# Tuning an antibody against a HicB antitoxin

The starting design is an antibody Fv, a pair of heavy-chain and light-chain variable domains, set against a bacterial type II toxin-antitoxin system HicB family antitoxin.

Target sequence: MLYRIPLVFTPQPEGGYTVTSPVLPELITEGDTLEEANANVRDALDAVLELYAEQRRPLPAGIAVPAQGEVVWSDSLVPCR

Starting design: VH: QVQLVQSGAEVKKPGSSVKVSCKASGGTFNYHPISWVRQAPGQGLEWMGWIVPSYGETNYAQKFQGRVIITADESSNTAYMELNSLKSEDTAVYYCAKKVLKYTASGGGVSTNMSVIWGQGTMVTVSS VL: DIVLTQTPLSLPVSLGDQASISCRSSQSRPDSYGNSQLHWYLQKPGQSPKLLIYKASNRASGVPDRFSGSGSGTDFTLKISRVEAEDLGVYFCSQKQPGARYTFGAGTKLELK

Folding the sequences together gives this model.
């Protein structure tokens, strides 16, 4: 079972990003660079998933992606070298 | 638990260079900035710059641009700060530091805590 | 560049006093959520700095509740409700500035009268 979590990267005026998700309101993190922000998303997401499990809440509908038989589209943000 | 351990004290002559190391353990090294901050005796803290080890992206304070080179070695989890053309004014304790964000699911929500881990400091003395 | 101005530079106290330290920023720099990227550190003699307060008002882990931070925009205050001997040292404010760079105030020395 795969989950596709939409993310919003909002540039900070001082540099770096704040990261949120429209489908997981508890997912809020940041980084001084894109790479730090991406790394912190994983740790923040782990805590959000733990919260949902603790509360016995289902994950939002529509983010589950069947792993078999279908192409899964995804995007990646990478820094330019 | 993240720890930062720095190389030992150094005595340098004016015009020379110094390279201080900062070895990280107990956490992820590659994707988070490692900052360098110095403190002259009896003076305040002065941010010098940072590096993101994975891509080698650096950011330097304007005061040190052209004199400081910050590097990292992912294989040894070690960041380095090199300061060139040393003057007596560069006599200071040099620290590395790392911001760490921790996320905890408890009490019906997710709490975020920030901590900053500092190395023990490296005294660099520049004397003629 | 942002300049942080701390007042006073030296604050003599007796144990048990309330202490108040000011940090004025030359520019207001909230993040995308309106949080100030202003932090407070304590450096005890012979030690590395330790984070006390982050984003103006949040206590770092293990920091006693006698420490509180407040302020927004350009004016920030660190308060200690009852000074203890372990609180003596130099307090620095720090702020994130454009280009994800950082700056520090000159420090406020909290010392016994």
């Amino acid at each position: 079972m795969l989950y596709r979590i939409p993310l919003v990267f909002t540039p900070q005026p001082e540099g770096g990003y704040t990261v949120t998700s429209p489908v997981l309101p508890e997912l809020i993190t940041e980084g001084d660079t894109l790479e730090e922000a991406n790394a912190n998303v994983r740790d923040a997401l782990d805590a959000v998933l733990e919260l949902y499990a603790e509360q016995r809440r289902p994950l939002p509908a529509g983010i589950a992606v069947p792993a078999q038989g279908e192409v899964v589209w995804s995007d990646s943000l990478v820094p330019c070298r | 638990q993240v720890q930062l351990v720095q190389s030992g004290a150094e005595v340098k002559k004016p015009g020379s260079s110094v390279k201080v190391s900062c070895k990280a353990s107990g956490g992820t090294f590659n994707y988070h900035p490692i900052s360098w901050v110095r403190q002259a005796p009896g003076q305040g803290l002065e941010w010098m710059g940072w590096i993101v080890p994975s891509y080698g992206e650096t950011n330097y304070a304007q005061k040190f641009q052209g004199r400081v080179i910050i590097t990292a070695d992912e294989s040894s989890n070690t960041a380095y700060m090199e300061l060139n053309s040393l003057k007596s004014e560069d006599t200071a304790v040099y620290y590395c530091a790392k911001k760490v964000l921790k996320y905890t699911a408890s009490g019906g929500g997710v709490s975020t805590n920030m901590s900053v881990i500092w190395g023990q400091g490296t005294m660099v003395t520049v004397s003629s | 560049d942002i300049v942080l101005t701390q007042t006073p530079l030296s604050l003599p106290v007796s144990l048990g006093d309330q202490a108040s330290i000011s940090c004025r920023s030359s520019q207001s720099r909230p993040d995308s959520y309106g949080n100030s990227q202003l932090h407070w550190y304590l450096q005890k003699p012979g030690q590395s700095p330790k984070l006390l307060i982050y984003k103006a008002s949040n206590r770092a882990s293990g920091v006693p509740d006698r420490f509180s931070g407040s302020g927004s925009g350009t004016d920030f205050t660190l308060k200690i409700s009852r000074v203890e001997a372990e609180d003596l040292g130099v307090y620095f404010c720090s702020q994130k500035q454009p280009g994800a760079r950082y700056t520090f105030g000159a420090g406020t020395k909290l010392e016994l009268k």

Numbering is sequential along each chain. All structures and binding changes described here are computed, and none has been observed in an experiment.

The heavy chain lies along a target helical stretch running from Glu35 to Gln55, while the light chain covers neighboring strands and the loop around Glu14. Between them, the target's Asp32 meets heavy-chain Lys99 and light-chain Lys96 and Tyr102. Each candidate is made from the baseline, the best design so far, and compared with it.

## Candidate 1

What does light-chain P98R, in CDR-L3, do to binding?

Prediction: The candidate is predicted to bind more tightly and becomes the baseline. Proline and arginine both only graze the target's Glu14, so the contacts do not explain the gain. A positive charge near this acidic loop may help, as may the release of proline's backbone constraint.

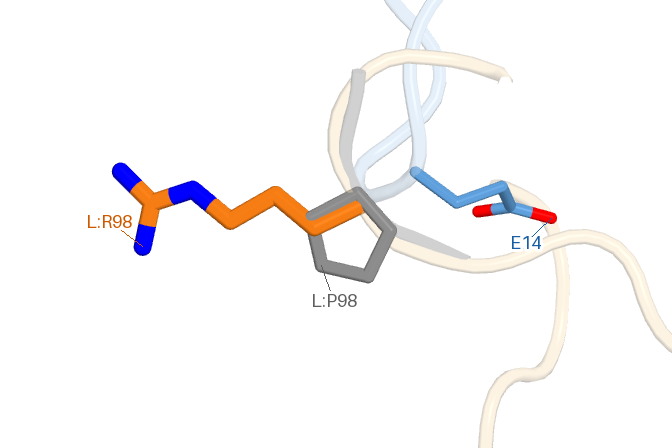
Light-chain P98R beside target Glu14, with the old side chain gray, the new one orange and target residues blue. In every panel, a dashed line is a polar contact in that particular model; a bond that most other predictions lack is treated as absent in the text.

## Candidate 2

How does heavy-chain S54A fare together with light-chain G99F and A100D?

Prediction: The combination is predicted to be severely damaging. In the baseline, light-chain Gly99 and Ala100 form backbone hydrogen bonds with the target's Glu14, and Ala100 rests against Gly15 and Asp32. The candidate cannot be placed reliably, so its contacts are unknown. Phenylalanine may crowd this close approach, and aspartate may repel the target's acids, but neither is tested alone.

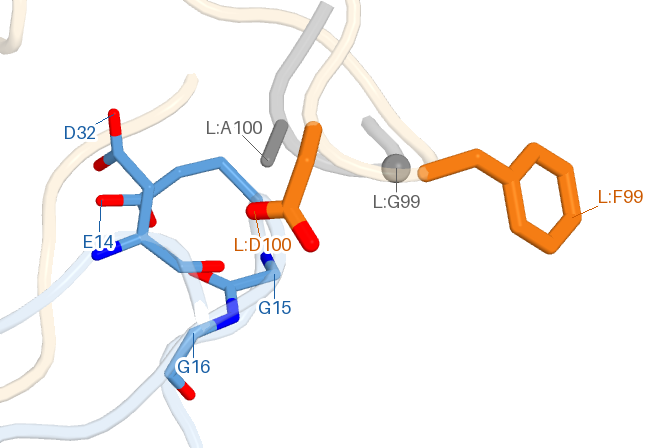
Light-chain G99F and A100D with target Glu14, Gly15, Gly16 and Asp32.

## Candidate 3

What follows from heavy-chain G109N and light-chain Y102F?

Prediction: The pair is predicted to be tolerated, and the baseline stands. Without its hydroxyl, light-chain residue 102 loses the hydrogen bond to the target's Asp32 and only brushes it, suggesting that this bond is dispensable. Heavy-chain Asn109, like the glycine before it, hardly reaches the target's Leu51.

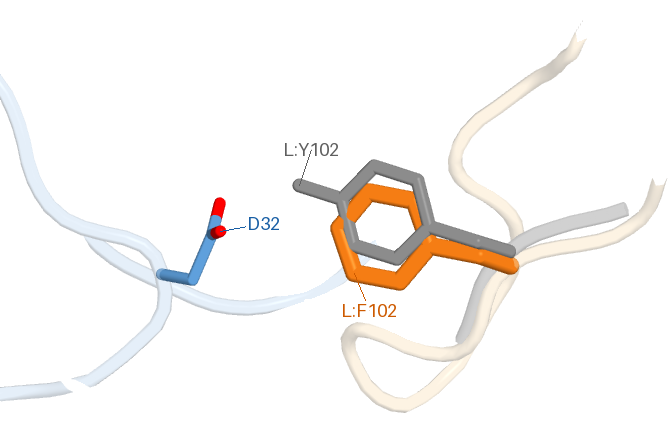
Light-chain Y102F beside target Asp32.

## Candidate 4

What happens with arginine in both chains, through heavy-chain S54R and light-chain Y33R?

Prediction: Binding is predicted to stay about the same, so neither is kept. Heavy-chain Arg54 finds no lasting partner. Light-chain Arg33 keeps the tyrosine's contact with the target's Thr18 and adds Ile28, while light-chain Ser32 gains a hydrogen bond to Thr18. Neither arginine forms a salt bridge, so extra positive charge alone seems insufficient on this acidic surface.

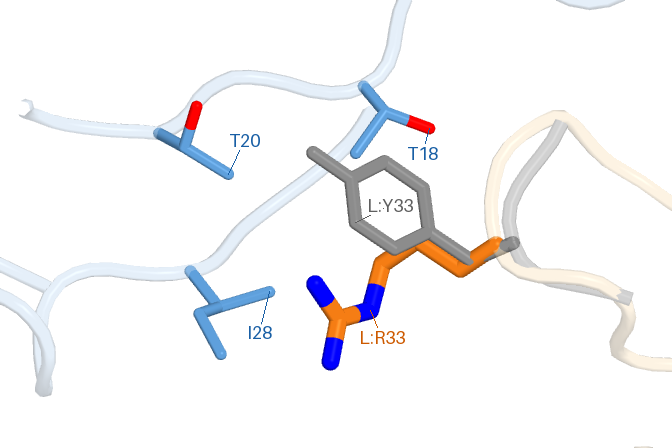
Light-chain Y33R with target Thr18, Thr20 and Ile28.

## Candidate 5

How does the complex respond to heavy-chain K99L with light-chain Q97L and R98P?

Prediction: These substitutions are predicted to destabilize it greatly. Leucine cannot make heavy-chain Lys99's salt bridge to the target's Asp32, and heavy-chain Tyr31 loses a backbone hydrogen bond to Glu36. Both light-chain positions remain at the fringe of Glu14. The lost charge pair is a likely cause, although R98P also undoes the earlier gain.

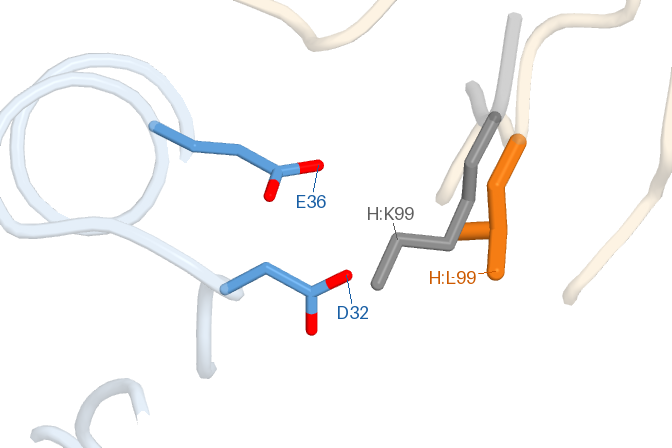
Heavy-chain K99L with target Asp32 and Glu36.

## Candidate 6

What is the effect of heavy-chain S54F with light-chain K96F and A100P?

Prediction: The candidate is predicted to bind far more weakly. Light-chain Lys96 forms a salt bridge with the target's Asp32 and hydrogen bonds to Gln12 and the Gly15 backbone, whereas phenylalanine offers only nonpolar contact. Pro100, lacking an amide hydrogen, loses the backbone bond to Glu14. Light-chain Gly99 and Gln37 also lose their bonds to Glu14 and Glu30, respectively, and heavy-chain Phe54 finds no stable contact. The collapse of this polar network probably explains the result.

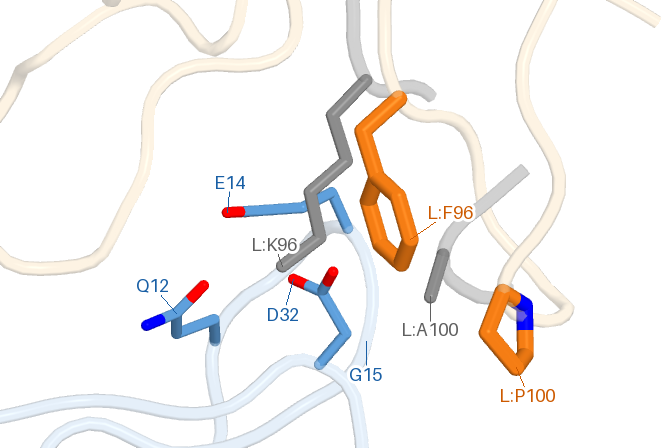
Light-chain K96F and A100P with target Gln12, Glu14, Gly15 and Asp32.

## Candidate 7

Where do heavy-chain K99V and light-chain Q37R leave the design?

Prediction: Together they are predicted to be highly damaging. Valine removes the charge that pairs with the target's Asp32, and arginine replaces a glutamine hydrogen-bonded to Glu30. Arginine might seem a natural partner for glutamate, but no dependable binding arrangement emerges to show such a pairing. Either substitution could be responsible.

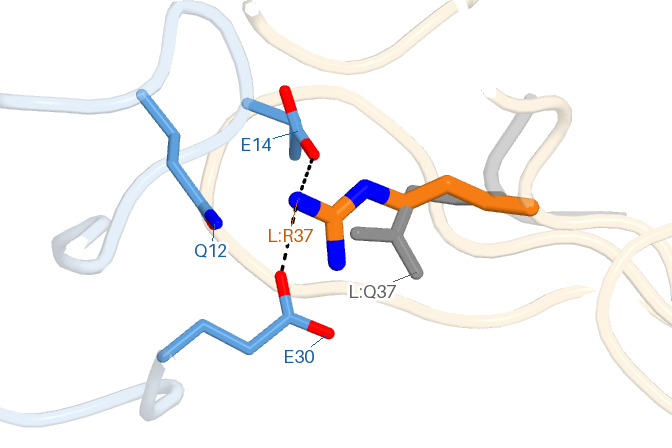
Light-chain Q37R with target Gln12, Glu14 and Glu30.

## Candidate 8

What comes of heavy-chain Y55D with light-chain Y33L and A100S?

Prediction: The set is predicted to stabilize the complex, and all three enter the baseline. Light-chain Ser100 keeps the backbone bond to the target's Glu14 and adds a hydrogen bond to the Asp32 backbone, plausibly because it is small and polar. Light-chain Leu33 still lies against Thr18, to which neighboring Ser32 now bonds. Heavy-chain Asp55, in CDR-H2, forms a salt bridge with the target's Arg81 but sits near the like-charged Glu35. The credit cannot be divided among them.

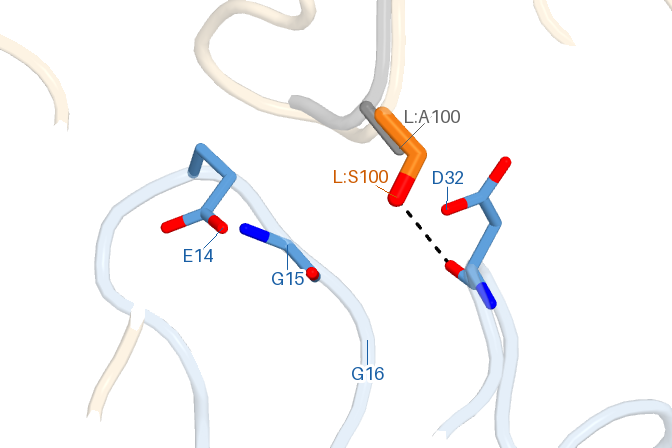
Light-chain A100S with target Glu14, Gly15, Gly16 and Asp32.

## Candidate 9

What results from replacing two tyrosines, with heavy-chain Y103H and light-chain Y102R?

Prediction: The pair is predicted to be advantageous and is carried forward. His103, in CDR-H3, keeps the tyrosine's hydrogen bond to the target's Thr29 and adds side-chain and backbone bonds to Asp43. Nearby, heavy-chain Lys102 gains a salt bridge with Asp43, Lys99 gains one with Glu36, and Leu101 settles against Asn40. The smaller ring may let the loop sit closer to the helix. Light-chain Arg102 trades a hydrogen bond to Asp32 for a salt bridge.

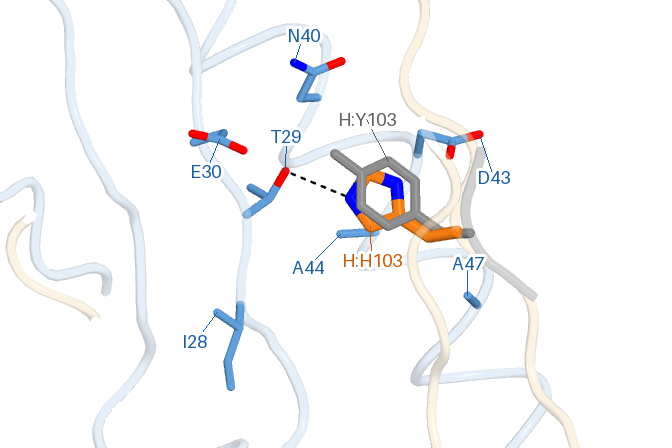
Heavy-chain Y103H with target residues including Thr29, Asn40, Asp43 and Ala44.

## Candidate 10

What if heavy-chain H103Y is combined with light-chain R29L?

Prediction: This candidate is predicted to bind more weakly and is set aside. Tyrosine keeps the bond to the target's Thr29 but loses those to Asp43, and heavy-chain Leu101 and Lys102 let go of Asn40 and Asp43. Light-chain residue 29 is peripheral both before and after, so the histidine's removal is the likelier cause.

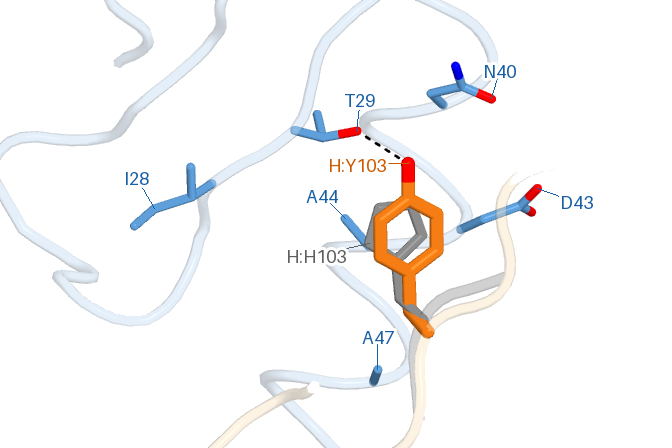
Heavy-chain H103Y with target residues including Thr29, Asn40 and Asp43.

## Candidate 11

How do light-chain S32D and R102Y affect binding?

Prediction: They are predicted to be tolerated, with no change of baseline. In CDR-L1, the new aspartate gives up the serine's hydrogen bonds to the target's Gln12 but still bonds to Thr18 and leans on Thr10. Tyr102 returns to hydrogen bonding with the target's Asp32. Heavy-chain Tyr31 and Ser54 also lose contact with Glu35, at no evident net cost.

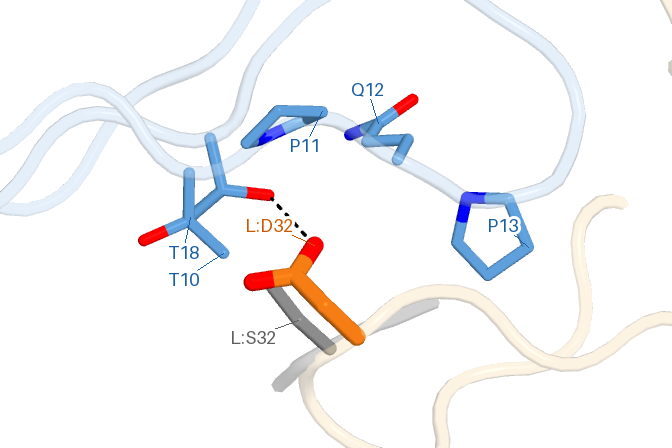
Light-chain S32D with target residues including Thr10, Gln12 and Thr18.

## Candidate 12

What do heavy-chain K99V, K102R and H103Y, all in CDR-H3, do together?

Prediction: They are predicted to destabilize the complex severely. Val99 loses the salt bridges to the target's Asp32 and Glu36. Arg102, though still positive, fails to hold Asp43, and Tyr103 no longer hydrogen bonds to it. Tyrosine at 103 also accompanies a lost 102 salt bridge in candidate 10, so arginine itself may not be at fault. The loop's weakened hold on these acids probably drives the decline.

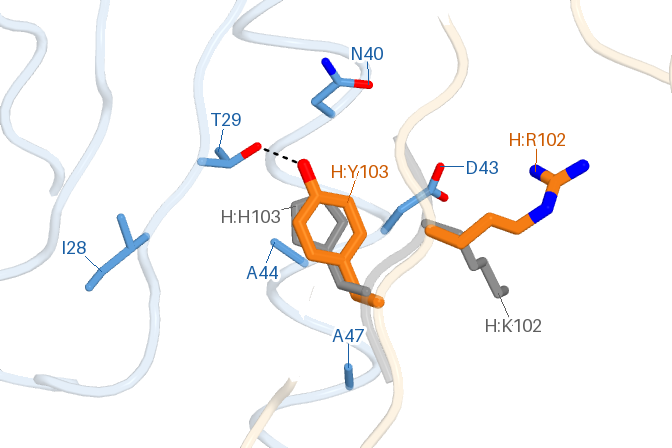
Heavy-chain K102R and H103Y with target residues including Thr29, Asn40 and Asp43.

## Candidate 13

How does the design fare with heavy-chain H103Y and G109L plus light-chain S32L?

Prediction: It is predicted to bind much more weakly. Tyr103 again comes with the loss of polar contacts to the target's Asp43. Light-chain Leu32 touches Thr10 but gives up the hydrogen bonds to Gln12 and Thr18, while heavy-chain Leu109 only skims Leu51. The drop exceeds that of candidate 10, suggesting a further cost from one or both leucines.

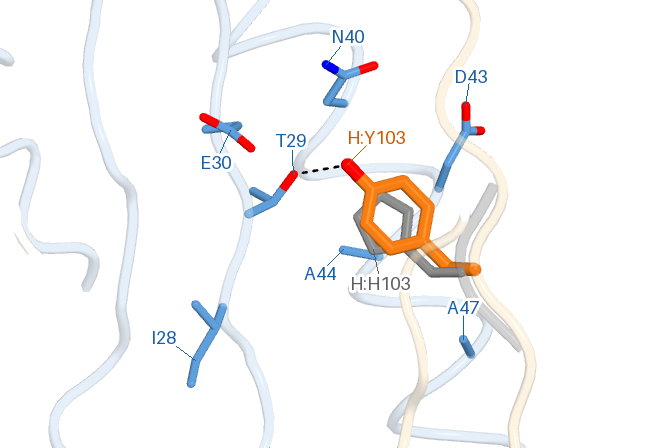
Heavy-chain H103Y with target residues including Thr29, Asp43 and Ala44.

## Candidate 14

What does light-chain L33F do on its own?

Prediction: Binding is predicted to be essentially unchanged, and leucine stays. The ring spreads across the target's strands from Thr18 to Thr20 and Ile28, but the wider contact brings no clear benefit. Since tyrosine, arginine and leucine also rest against Thr18, this position appears permissive.

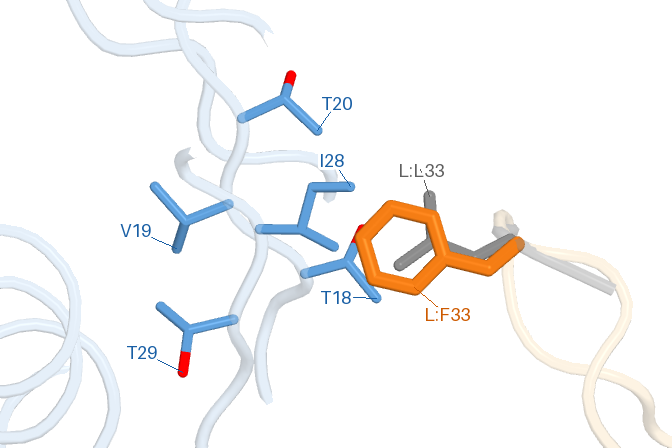
Light-chain L33F with target residues including Thr18, Thr20 and Ile28.

## Candidate 15

What happens when light-chain R102Y is made alone?

Prediction: The substitution is predicted to be tolerated, and the baseline keeps arginine. A hydrogen bond and close contact replace the salt bridge to the target's Asp32, with little net effect. This suggests that heavy-chain Y103H supplies most of the gain in candidate 9.

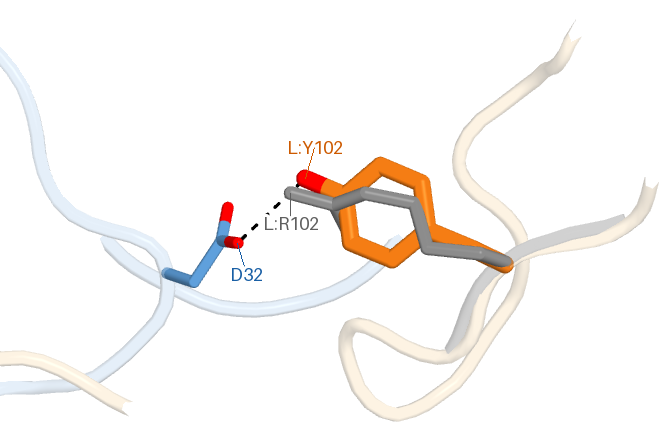
Light-chain R102Y beside target Asp32.

## Candidate 16

What is the outcome of heavy-chain S106R with light-chain S32R?

Prediction: The candidate is predicted to bind about as tightly as the baseline and is not adopted. Heavy-chain residue 106 has no persistent target contact in either form. Light-chain Arg32 exchanges the bonds to the target's Gln12 and Thr18 for contact with Thr10 and a hydrogen bond to the Pro11 backbone, apparently an even trade.

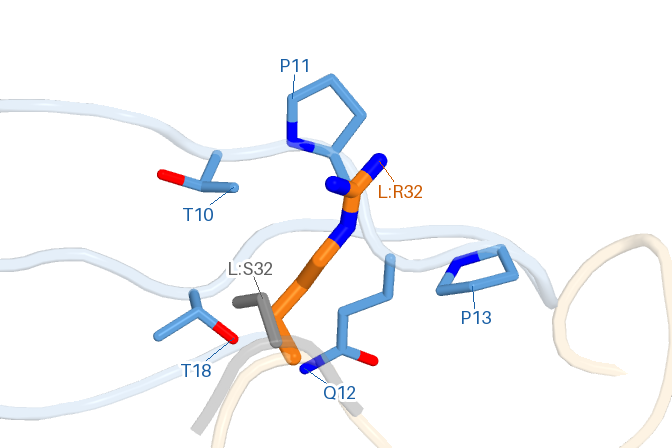
Light-chain S32R with target residues including Thr10, Pro11, Gln12 and Thr18.

## What this target wants

The best design is candidate 9, which is predicted to bind far more tightly than the start. It carries heavy-chain Y55D and Y103H and light-chain Y33L, P98R, A100S and Y102R. Its interface is modelled with confidence, although the salt bridge from heavy-chain Asp55 to the target's Arg81 does not persist.

Final design: VH: QVQLVQSGAEVKKPGSSVKVSCKASGGTFNYHPISWVRQAPGQGLEWMGWIVPSDGETNYAQKFQGRVIITADESSNTAYMELNSLKSEDTAVYYCAKKVLKHTASGGGVSTNMSVIWGQGTMVTVSS VL: DIVLTQTPLSLPVSLGDQASISCRSSQSRPDSLGNSQLHWYLQKPGQSPKLLIYKASNRASGVPDRFSGSGSGTDFTLKISRVEAEDLGVYFCSQKQRGSRRTFGAGTKLELK

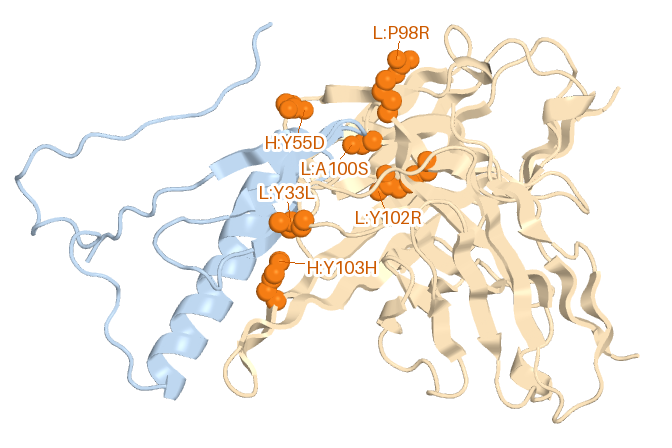
The final complex, with the target pale blue, the binder pale orange and side chains that differ from the start as orange spheres.

The predictions favor positive and hydrogen-bonding side chains placed directly against the target's acids. Heavy-chain Lys99 pairs with Asp32 and Glu36, and light-chain Lys96 pairs with Asp32. Histidine at heavy-chain 103 bridges Thr29 and Asp43, with Lys102 beside it. Small residues at light-chain 99 and 100 suit the backbone pairing with Glu14, and arginine is preferred to proline at light-chain 98.

Light-chain Gln37 and Lys55 engage the target's Glu30, while heavy-chain Ala105 and Val110 supply nonpolar contact around Leu51, though their individual contributions are untested. Light-chain 33 and 102 accept varied side chains, and light-chain 32 accepts several polar ones.

The predictions argue against nonpolar replacements for heavy-chain Lys99 or light-chain Lys96, tyrosine at heavy-chain 103, and bulk, negative charge or proline at the light-chain 99–100 turn, although each of these warnings rests on combined substitutions.